# Substitutions in a minibinder against a Pseudonocardia ArsR-type protein

The binder covered a mostly helical surface of its target, an HTH arsR-type domain-containing protein from Pseudonocardia. Leucines, valines and a phenylalanine lay there among small serine and alanine side chains, beside a charged loop. The 94-residue minibinder faced this surface with its second and third helices.

Target sequence: MHAPTRLSLLSLLSATDRIEFGLLRDGLALSDSALSKQLGILEEAGLVALERDGVGRGKRVRVRMTDSGRRTFDDHVAALQAIVRRGAPGPPSQSTSAS

Starting binder: EEEEEEEDEDEDEIKELIAELEDLIDSLEKAASDNPEVAEEFHEFFKGGKGMIKIARSSAKNGDDTTRFRRILRRFAGFMRKILTAFIEARRRS

Predicted structure:
């Protein structure tokens, strides 16, 4: 499941410790329903945690990256750096015995 | 032009961070244009940063608490700087 919007979400969450739903929505220019859908997918995958303070009509939701989410994002950043470094002079491909 | 810019130090710091982020984004877009795989990843990464810049400008103008936004922008700049350095080193050597 490769959704570009989810990468944008994780990058914002890695830059914030906790962020309110409204700020996250505005930062990504998403509708309420679009953001709710994406956060649900990330929560089901264990990458974010939703904190609901709400009683009554208030949907004061804060979003936080979990340890698993941080790890996933850090792995993506590392993969990006590796791709960039491979674009330079080719390091030897000695992975034949890499088990 | 700089006659009455002593009103709000938070606004000055936000403006500097935004300018740095915009420079970083431009540099990364240019650097990634040669690598379609990387360009696609950066495009998604940039959406978050560009959106946060717009919100930070609006919040600073309204006099909202900007401490969080300055922290967020600095962390974004840190991420982008790390990747840009890798790009520059790779292109320099090749």
């Amino acid at each position: 499941m490769h959704a570009p919007t989810r990468l944008s979400l994780l990058s914002l969450l890695s830059a914030t410790d906790r962020i309110e739903f409204g700020l996250l929505r505005d930062g990504l220019a998403l509708s309420d329903s679009a953001l709710s859908k994406q956060l649900g997918i990330l929560e089901e995958a264990g990458l974010v945690a939703l904190e609901r303070d709400g009683v009554g009509r208030g949907k004061r939701v804060r979003v936080r990256m979990t340890d698993s989410g941080r790890r996933t994002f850090d792995d993506h950043v590392a993969a990006l750096q590796a791709i960039v470094r491979r674009g330079a002079p080719g390091p030897p491909s000695q992975s034949t015995s890499a088990s | 032009e700089e006659e009455e810019e002593e009103e709000d130090e938070d606004e000055d710091e936000i403006k500097e961070l935004i300018a740095e982020l915009e420079d970083l984004i431009d540099s990364l877009e240019k650097a990634a244009s040669d690598n379609p795989e990387v360009a696609e990843e950066f495009h998604e990464f940039f959406k978050g940063g560009k959106g946060m810049i717009k919100i930070a400008r609006s919040s600073a103008k309204n006099g909202d608490d900007t401490t969080r936004f300055r922290r967020i922008l600095r962390r974004f700049a840190g991420f982008m700087r790390k990747i840009l350095t890798a790009f520059i080193e790779a292109r320099r050597r090749s």

All structures and binding effects described here were inferred by computation, not observed in experiments. Each round made one substitution in the baseline, the best design up to that point, and only a predicted improvement was carried forward.

## Round 1: Ser94Arg

Binder Ser94, the last residue of the chain, had no consistent contact with the target. The Ser94Arg variant was predicted to bind about as well as the baseline. Arginine found no partner either, which probably explained the result, although the salt bridge from binder Arg71 to target Asp17 was lost.

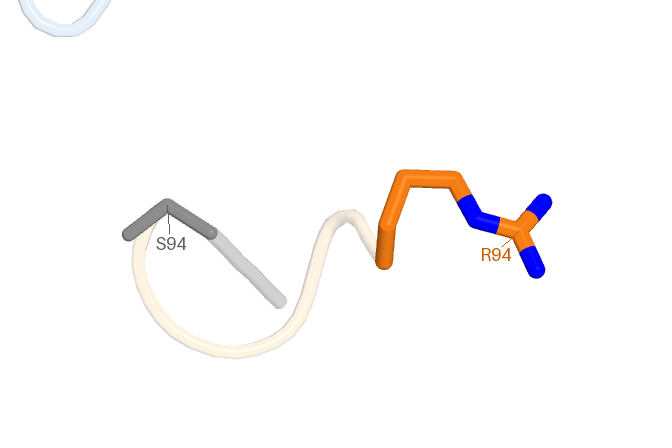
Ser94Arg, with the old binder overlaid on the new pose, the old side chain gray and the new one orange; target residues, blue in close-ups, are too distant to appear. The close-ups each come from a single predicted structure, whose polar contacts are dashed; the text goes by what most predictions agree on, which may be fewer bonds.

## Round 2: Phe76Met

Binder Phe76, in helix 3, rested against target Ser11, Leu12 and Ala15. Phe76Met kept predicted affinity near baseline. Methionine retained only the Ala15 contact, suggesting that a flexible hydrophobic side chain could stand in for the ring.

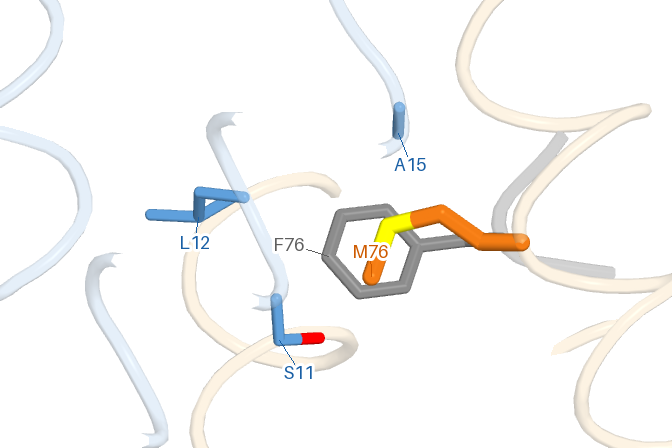
Phe76Met with target Ser11, Leu12 and Ala15.

## Round 3: Arg93Tyr

Binder Arg93, at the end of helix 3, had no regular partner on the target. Checked in silico, Arg93Tyr looked like a wash. Tyrosine reached target Pro92, but that residue lay in a probably mobile tail, where a contact may be worth little.

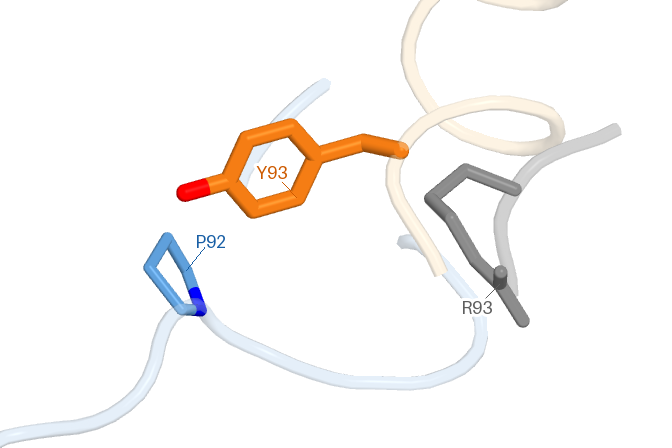
Arg93Tyr with target Pro92, the old binder overlaid on the new pose.

## Round 4: Glu41Ile

Binder Glu41, in helix 2, lay against target Leu80. The computed comparison of Glu41Ile with the baseline came out about even. Isoleucine touched the same leucine, so the carbon stem of glutamate may already have supplied the useful nonpolar contact.

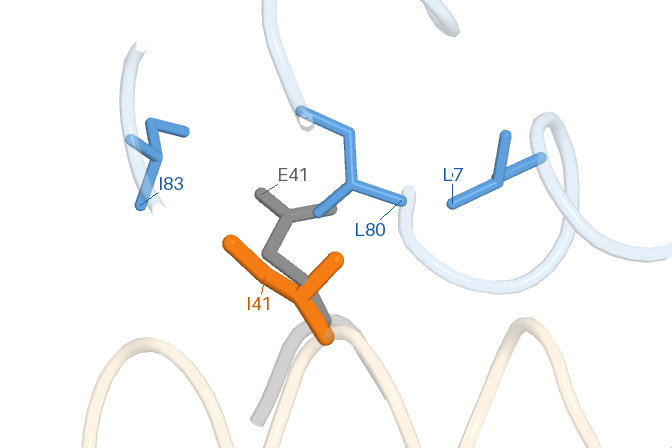
Glu41Ile with target Leu7, Leu80 and Ile83.

## Round 5: Ser94Lys

The binder's terminal Ser94, which made no lasting target contact, was changed to lysine. This binder was expected to bind about as strongly as the baseline. Lysine also stayed unengaged, while binder Phe69 lost its contact with target Leu23. The terminus seemed too remote for either positive side chain to help.

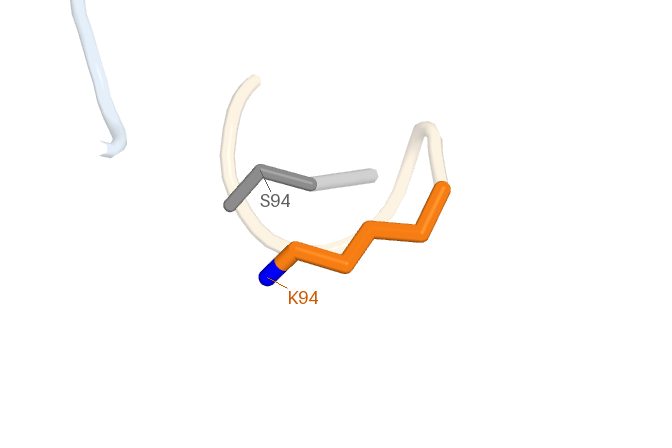
Ser94Lys, the old binder overlaid on the new pose, with no target residue near enough to draw.

## Round 6: Met52Phe

Binder Met52, in helix 2, contacted target Leu12. The Met52Phe variant was essentially no different from the baseline in modelled binding. The ring met target Ile19 and Leu23 instead, and binder Val38 gained target Leu80, Ile83 and Val84. Binder Arg71, Arg75 and Ala86 lost target Asp17, Ala15 and Val84, respectively, so gains and losses plausibly cancelled.

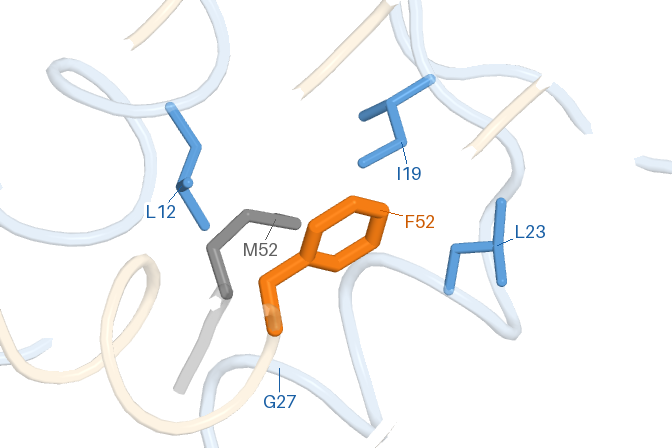
Met52Phe with target Leu12, Ile19, Leu23 and Gly27.

## Round 7: Ala90Ile

Binder Ala90, late in helix 3, grazed target Val84. Relative to the baseline, Ala90Ile lowered predicted affinity. The complex could not be modelled reliably, leaving the new contacts unknown. A branched side chain may have been too bulky this close to the target helix.

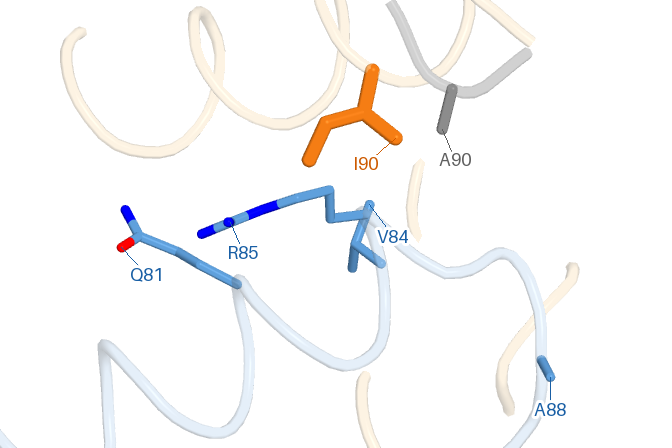
Ala90Ile with target Gln81, Val84, Arg85 and Ala88.

## Round 8: Gly48Leu

Binder Gly48, in helix 2, lightly touched target Ser8, Leu12, Gly27 and Leu28. In silico, Gly48Leu looked like a large downgrade. No dependable bound arrangement emerged. Glycine lets a helix approach another surface very closely, and leucine probably obstructed that approach.

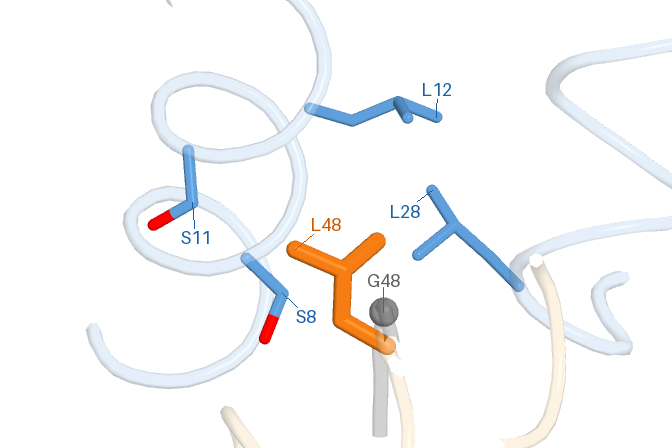
Gly48Leu with target Ser8, Ser11, Leu12 and Leu28.

## Round 9: Ile72Leu

Binder Ile72, in helix 3, sat against target Ala15 and Thr16, where a helix gave way to a loop. Against the baseline, Ile72Leu was computed to be worse. The binder's placement became uncertain. Since the two side chains match in size and are both hydrophobic, leucine's fork farther from the backbone may have fitted poorly.

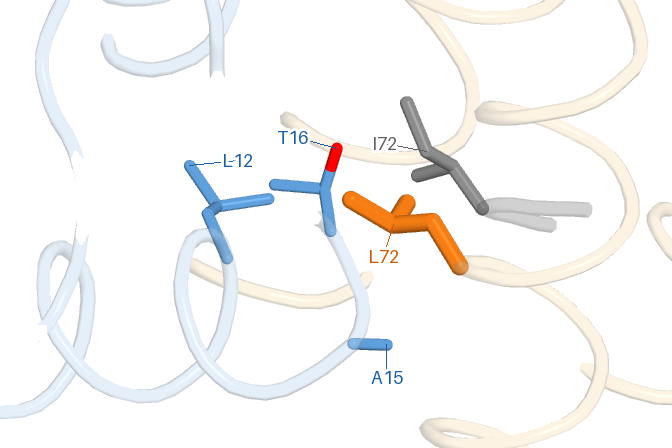
Ile72Leu with target Leu12, Ala15 and Thr16.

## Round 10: Ile55His

Binder Ile55, in helix 2, covered target Leu23, Asp26 and Gly27. With Ile55His, the binder was predicted to bind about as strongly as the baseline. Histidine leaned on target Asp26 and hydrogen-bonded to its backbone. The binder shifted: its Val38 gained target Ile83 and Val84, and its Met52 gained target Leu23, while its Arg71 and Ala86 lost target Asp17 and Val84, respectively. The trade appeared even.

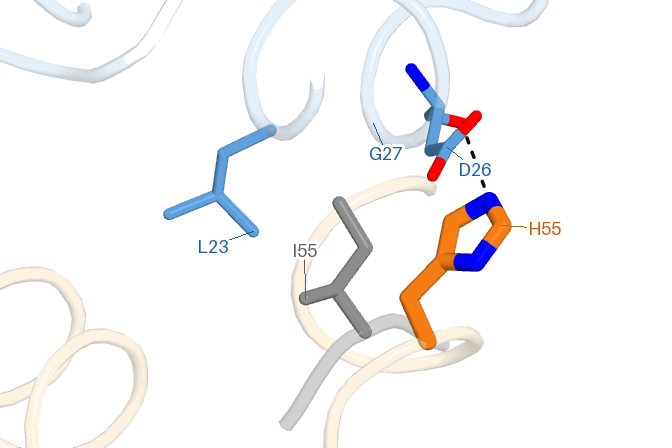
Ile55His with target Leu23, Asp26 and Gly27.

## Round 11: Gly48Val

Binder Gly48, skimming target Ser8, Leu12, Gly27 and Leu28, was changed to valine. The Gly48Val variant was predicted to be a much weaker binder than the baseline. Its position on the target was unresolved. Although smaller than leucine, valine probably still exceeded the available space.

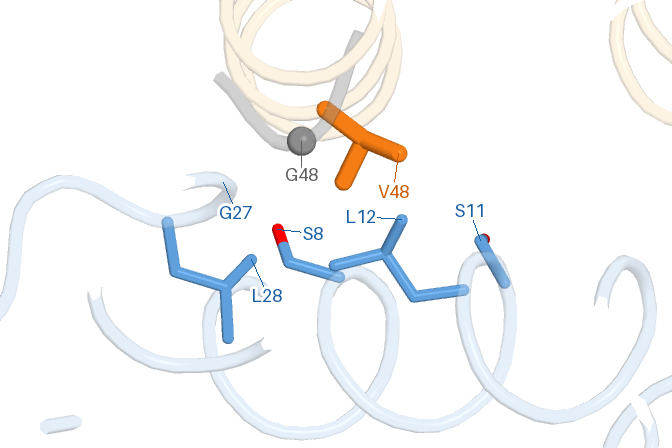
Gly48Val with target Ser8, Ser11, Leu12, Gly27 and Leu28.

## Round 12: Gly51Leu

Binder Gly51, a turn farther along helix 2, brushed target Gly27. Gly51Leu sharply lowered modelled affinity from baseline. No trustworthy complex was obtained. Facing glycines allow two backbones to sit close together, and leucine may have wedged them apart.

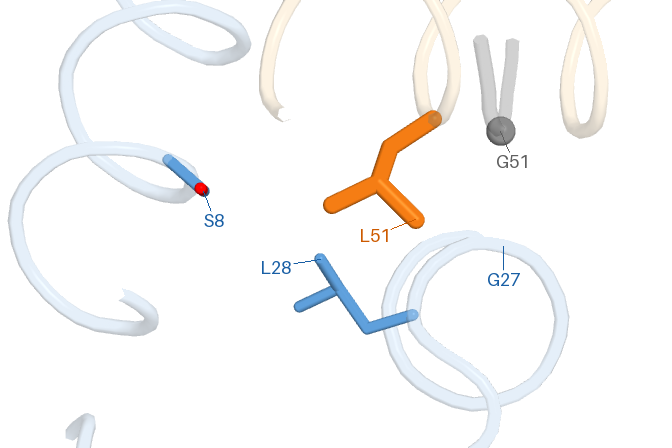
Gly51Leu with target Ser8, Gly27 and Leu28.

## Round 13: Glu44Ala

Binder Glu44, in helix 2, touched target Pro4 and made a backbone hydrogen bond to target Ser8. Checked computationally, Glu44Ala looked like an upgrade, and it entered the baseline. Alanine kept both interactions and added target Leu7, while binder Lys47 reached target Leu28. A small, helix-favoring side chain probably suited this nonpolar patch better than a carboxylate, which is costly to remove from water.

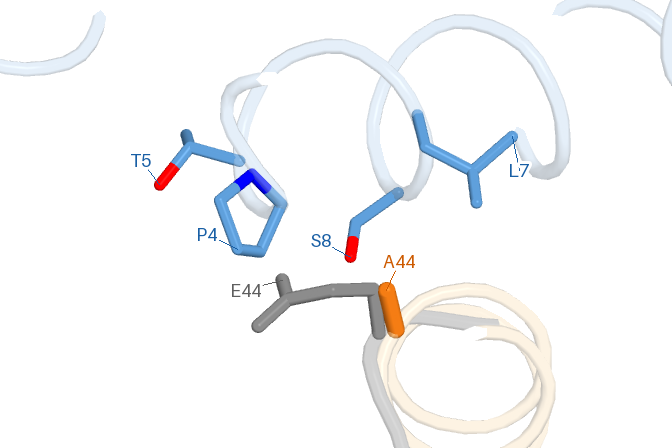
Glu44Ala with target Pro4, Thr5, Leu7 and Ser8.

## Round 14: Arg68Met

In the new baseline, binder Arg68 in helix 3 hydrogen-bonded to the backbone of target Arg18 and formed a salt bridge with target Glu20. The prediction for Arg68Met came out worse than that baseline. Methionine contacted target Leu23 instead, which apparently did not repay the loss of both polar links to the loop.

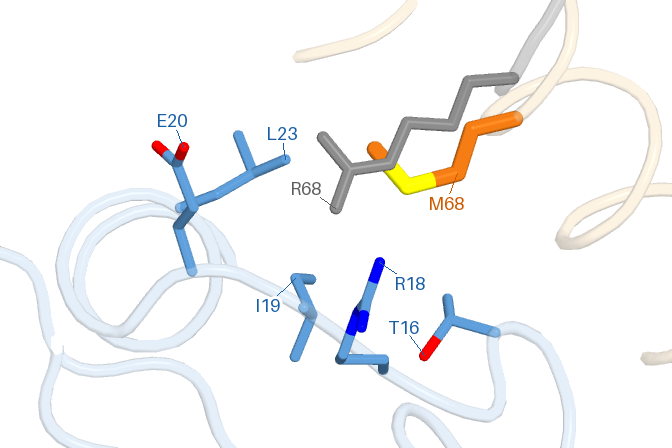
Arg68Met with target Thr16, Arg18, Ile19, Glu20 and Leu23.

## Round 15: Gly48Ile

Binder Gly48 now made glancing contact with target Leu12, Gly27 and Leu28. With Gly48Ile, the binder was expected to bind far more weakly than the baseline. It could not be placed with confidence. Leucine, valine and isoleucine had all fared alike, pointing to a lack of room regardless of branching.

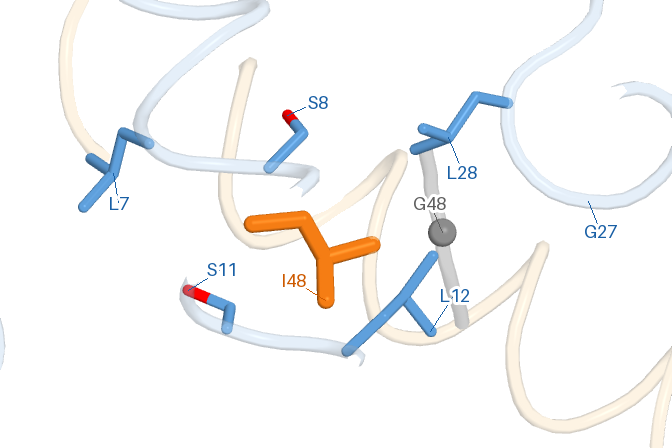
Gly48Ile with target Leu7, Ser8, Ser11, Leu12, Gly27 and Leu28.

## Round 16: Arg91Val

Binder Arg91, near the end of helix 3, had no persistent target contact. The Arg91Val variant was computed to be a far weaker binder than the baseline. Its binding mode was uncertain, and the contacts did not explain the drop. Valine's low helix propensity was one possible cause.

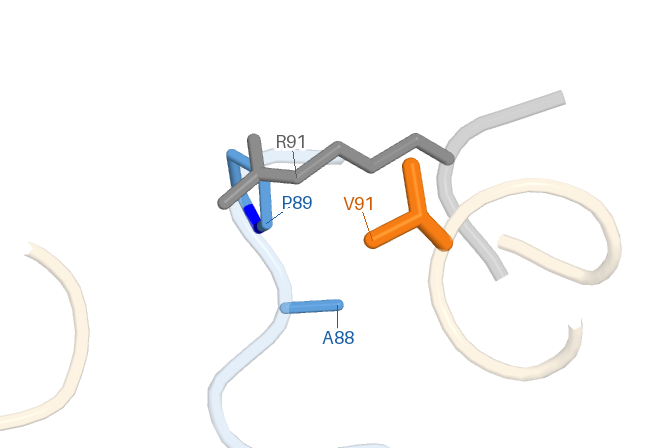
Arg91Val with target Ala88 and Pro89.

## Round 17: Glu41Asn

Binder Glu41 now hydrogen-bonded to target His76 as well as touching target Leu80. Glu41Asn left predicted affinity around baseline and was not kept. Asparagine retained only the leucine contact, while binder Glu37 gained target Ile83 and a salt bridge with target Arg86. Together with Glu41Ile, this suggested that the position did not require a charge.

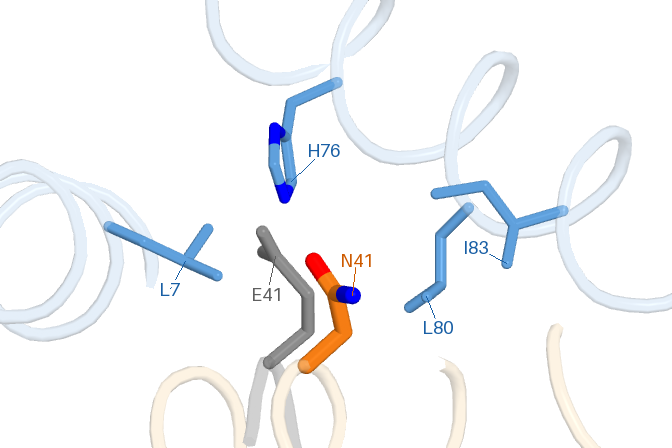
Glu41Asn with target Leu7, His76, Leu80 and Ile83.

## Round 18: Ile72Met

Binder Ile72, still against target Ala15 and Thr16, was changed to methionine. In silico, Ile72Met looked like an upgrade, and it joined Glu44Ala in the baseline. Methionine kept only the Thr16 contact. Binder Glu41, Phe42 and Phe45 gained target Leu7, Val84 and Leu80, respectively, while binder Lys47 lost target Leu28 and binder Ile55 lost target Asp26. An unbranched, flexible side chain may have let the interface settle in a way that neither isoleucine nor leucine allowed.

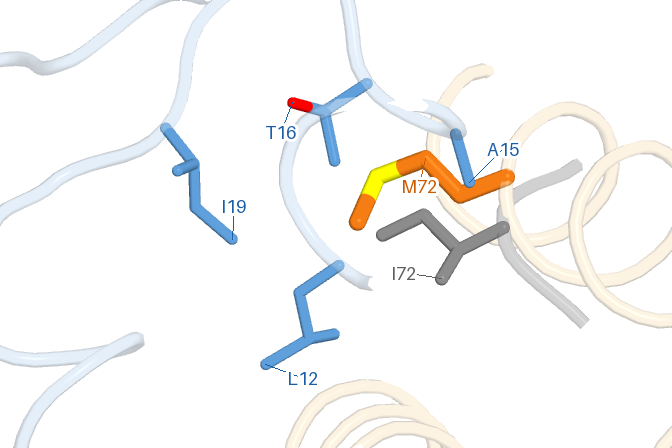
Ile72Met with target Leu12, Ala15, Thr16 and Ile19.

## Round 19: Phe45Ile

Binder Phe45, in helix 2, lay among target Leu7, Phe73 and Leu80. Against the baseline, Phe45Ile was computed to be far better, and it was kept. Isoleucine retained the Leu7 contact, and the residue made a backbone hydrogen bond to target Ser11. Binder Asn35 gained target Val84, while binder Glu41 lost target Leu7 and binder Lys82 lost a backbone hydrogen bond to target Gln81. The smaller side chain may have seated helix 2 more snugly, though the contacts alone did not explain so large a gain.

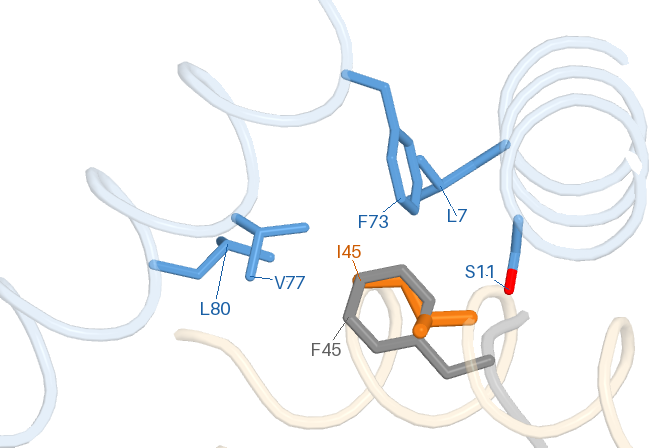
Phe45Ile with target Leu7, Ser11, Phe73, Val77 and Leu80.

## Glu44Ala/Phe45Ile/Ile72Met

The best design carried Glu44Ala/Phe45Ile/Ile72Met and was predicted to bind far better than the start, with a confidently modelled interface.

Final binder: EEEEEEEDEDEDEIKELIAELEDLIDSLEKAASDNPEVAEEFHAIFKGGKGMIKIARSSAKNGDDTTRFRRMLRRFAGFMRKILTAFIEARRRS

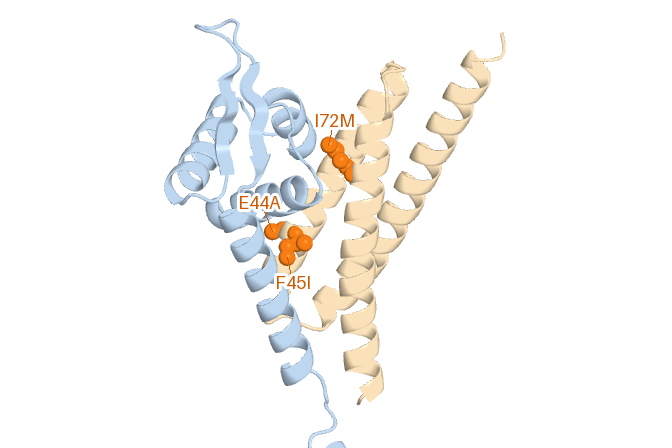
The whole final complex, with the target pale blue, the binder pale orange and the Glu44Ala/Phe45Ile/Ile72Met side chains as orange spheres.

## What the predictions favored

Along binder helix 2, the predictions favored a close fit with compact residues: alanine at 44 against target Pro4 and Leu7, isoleucine at 45 beside target Leu7 and Ser11, and glycine at 48 and 51. On helix 3, they favored flexible methionine at 72 against target Thr16, and arginine at 68 for polar contact with the target loop.

Nonpolar contacts made up much of the remaining interface. Binder Val38, Phe42, Phe79 and Phe87 covered the target helix from Phe73 to Val84, although none was varied. Binder positions 41, 52, 55 and 76 accepted the alternatives tried without gain, as did 93 and 94 at the terminus.

The predictions argued most strongly against bulky side chains at binder positions 48 and 51 and valine at 91. They also disfavored isoleucine at 90, leucine at 72 and methionine at 68. Overall, they favored nonpolar side chains shaped to the available space, with the closest approaches left clear and the arginine at the loop retained.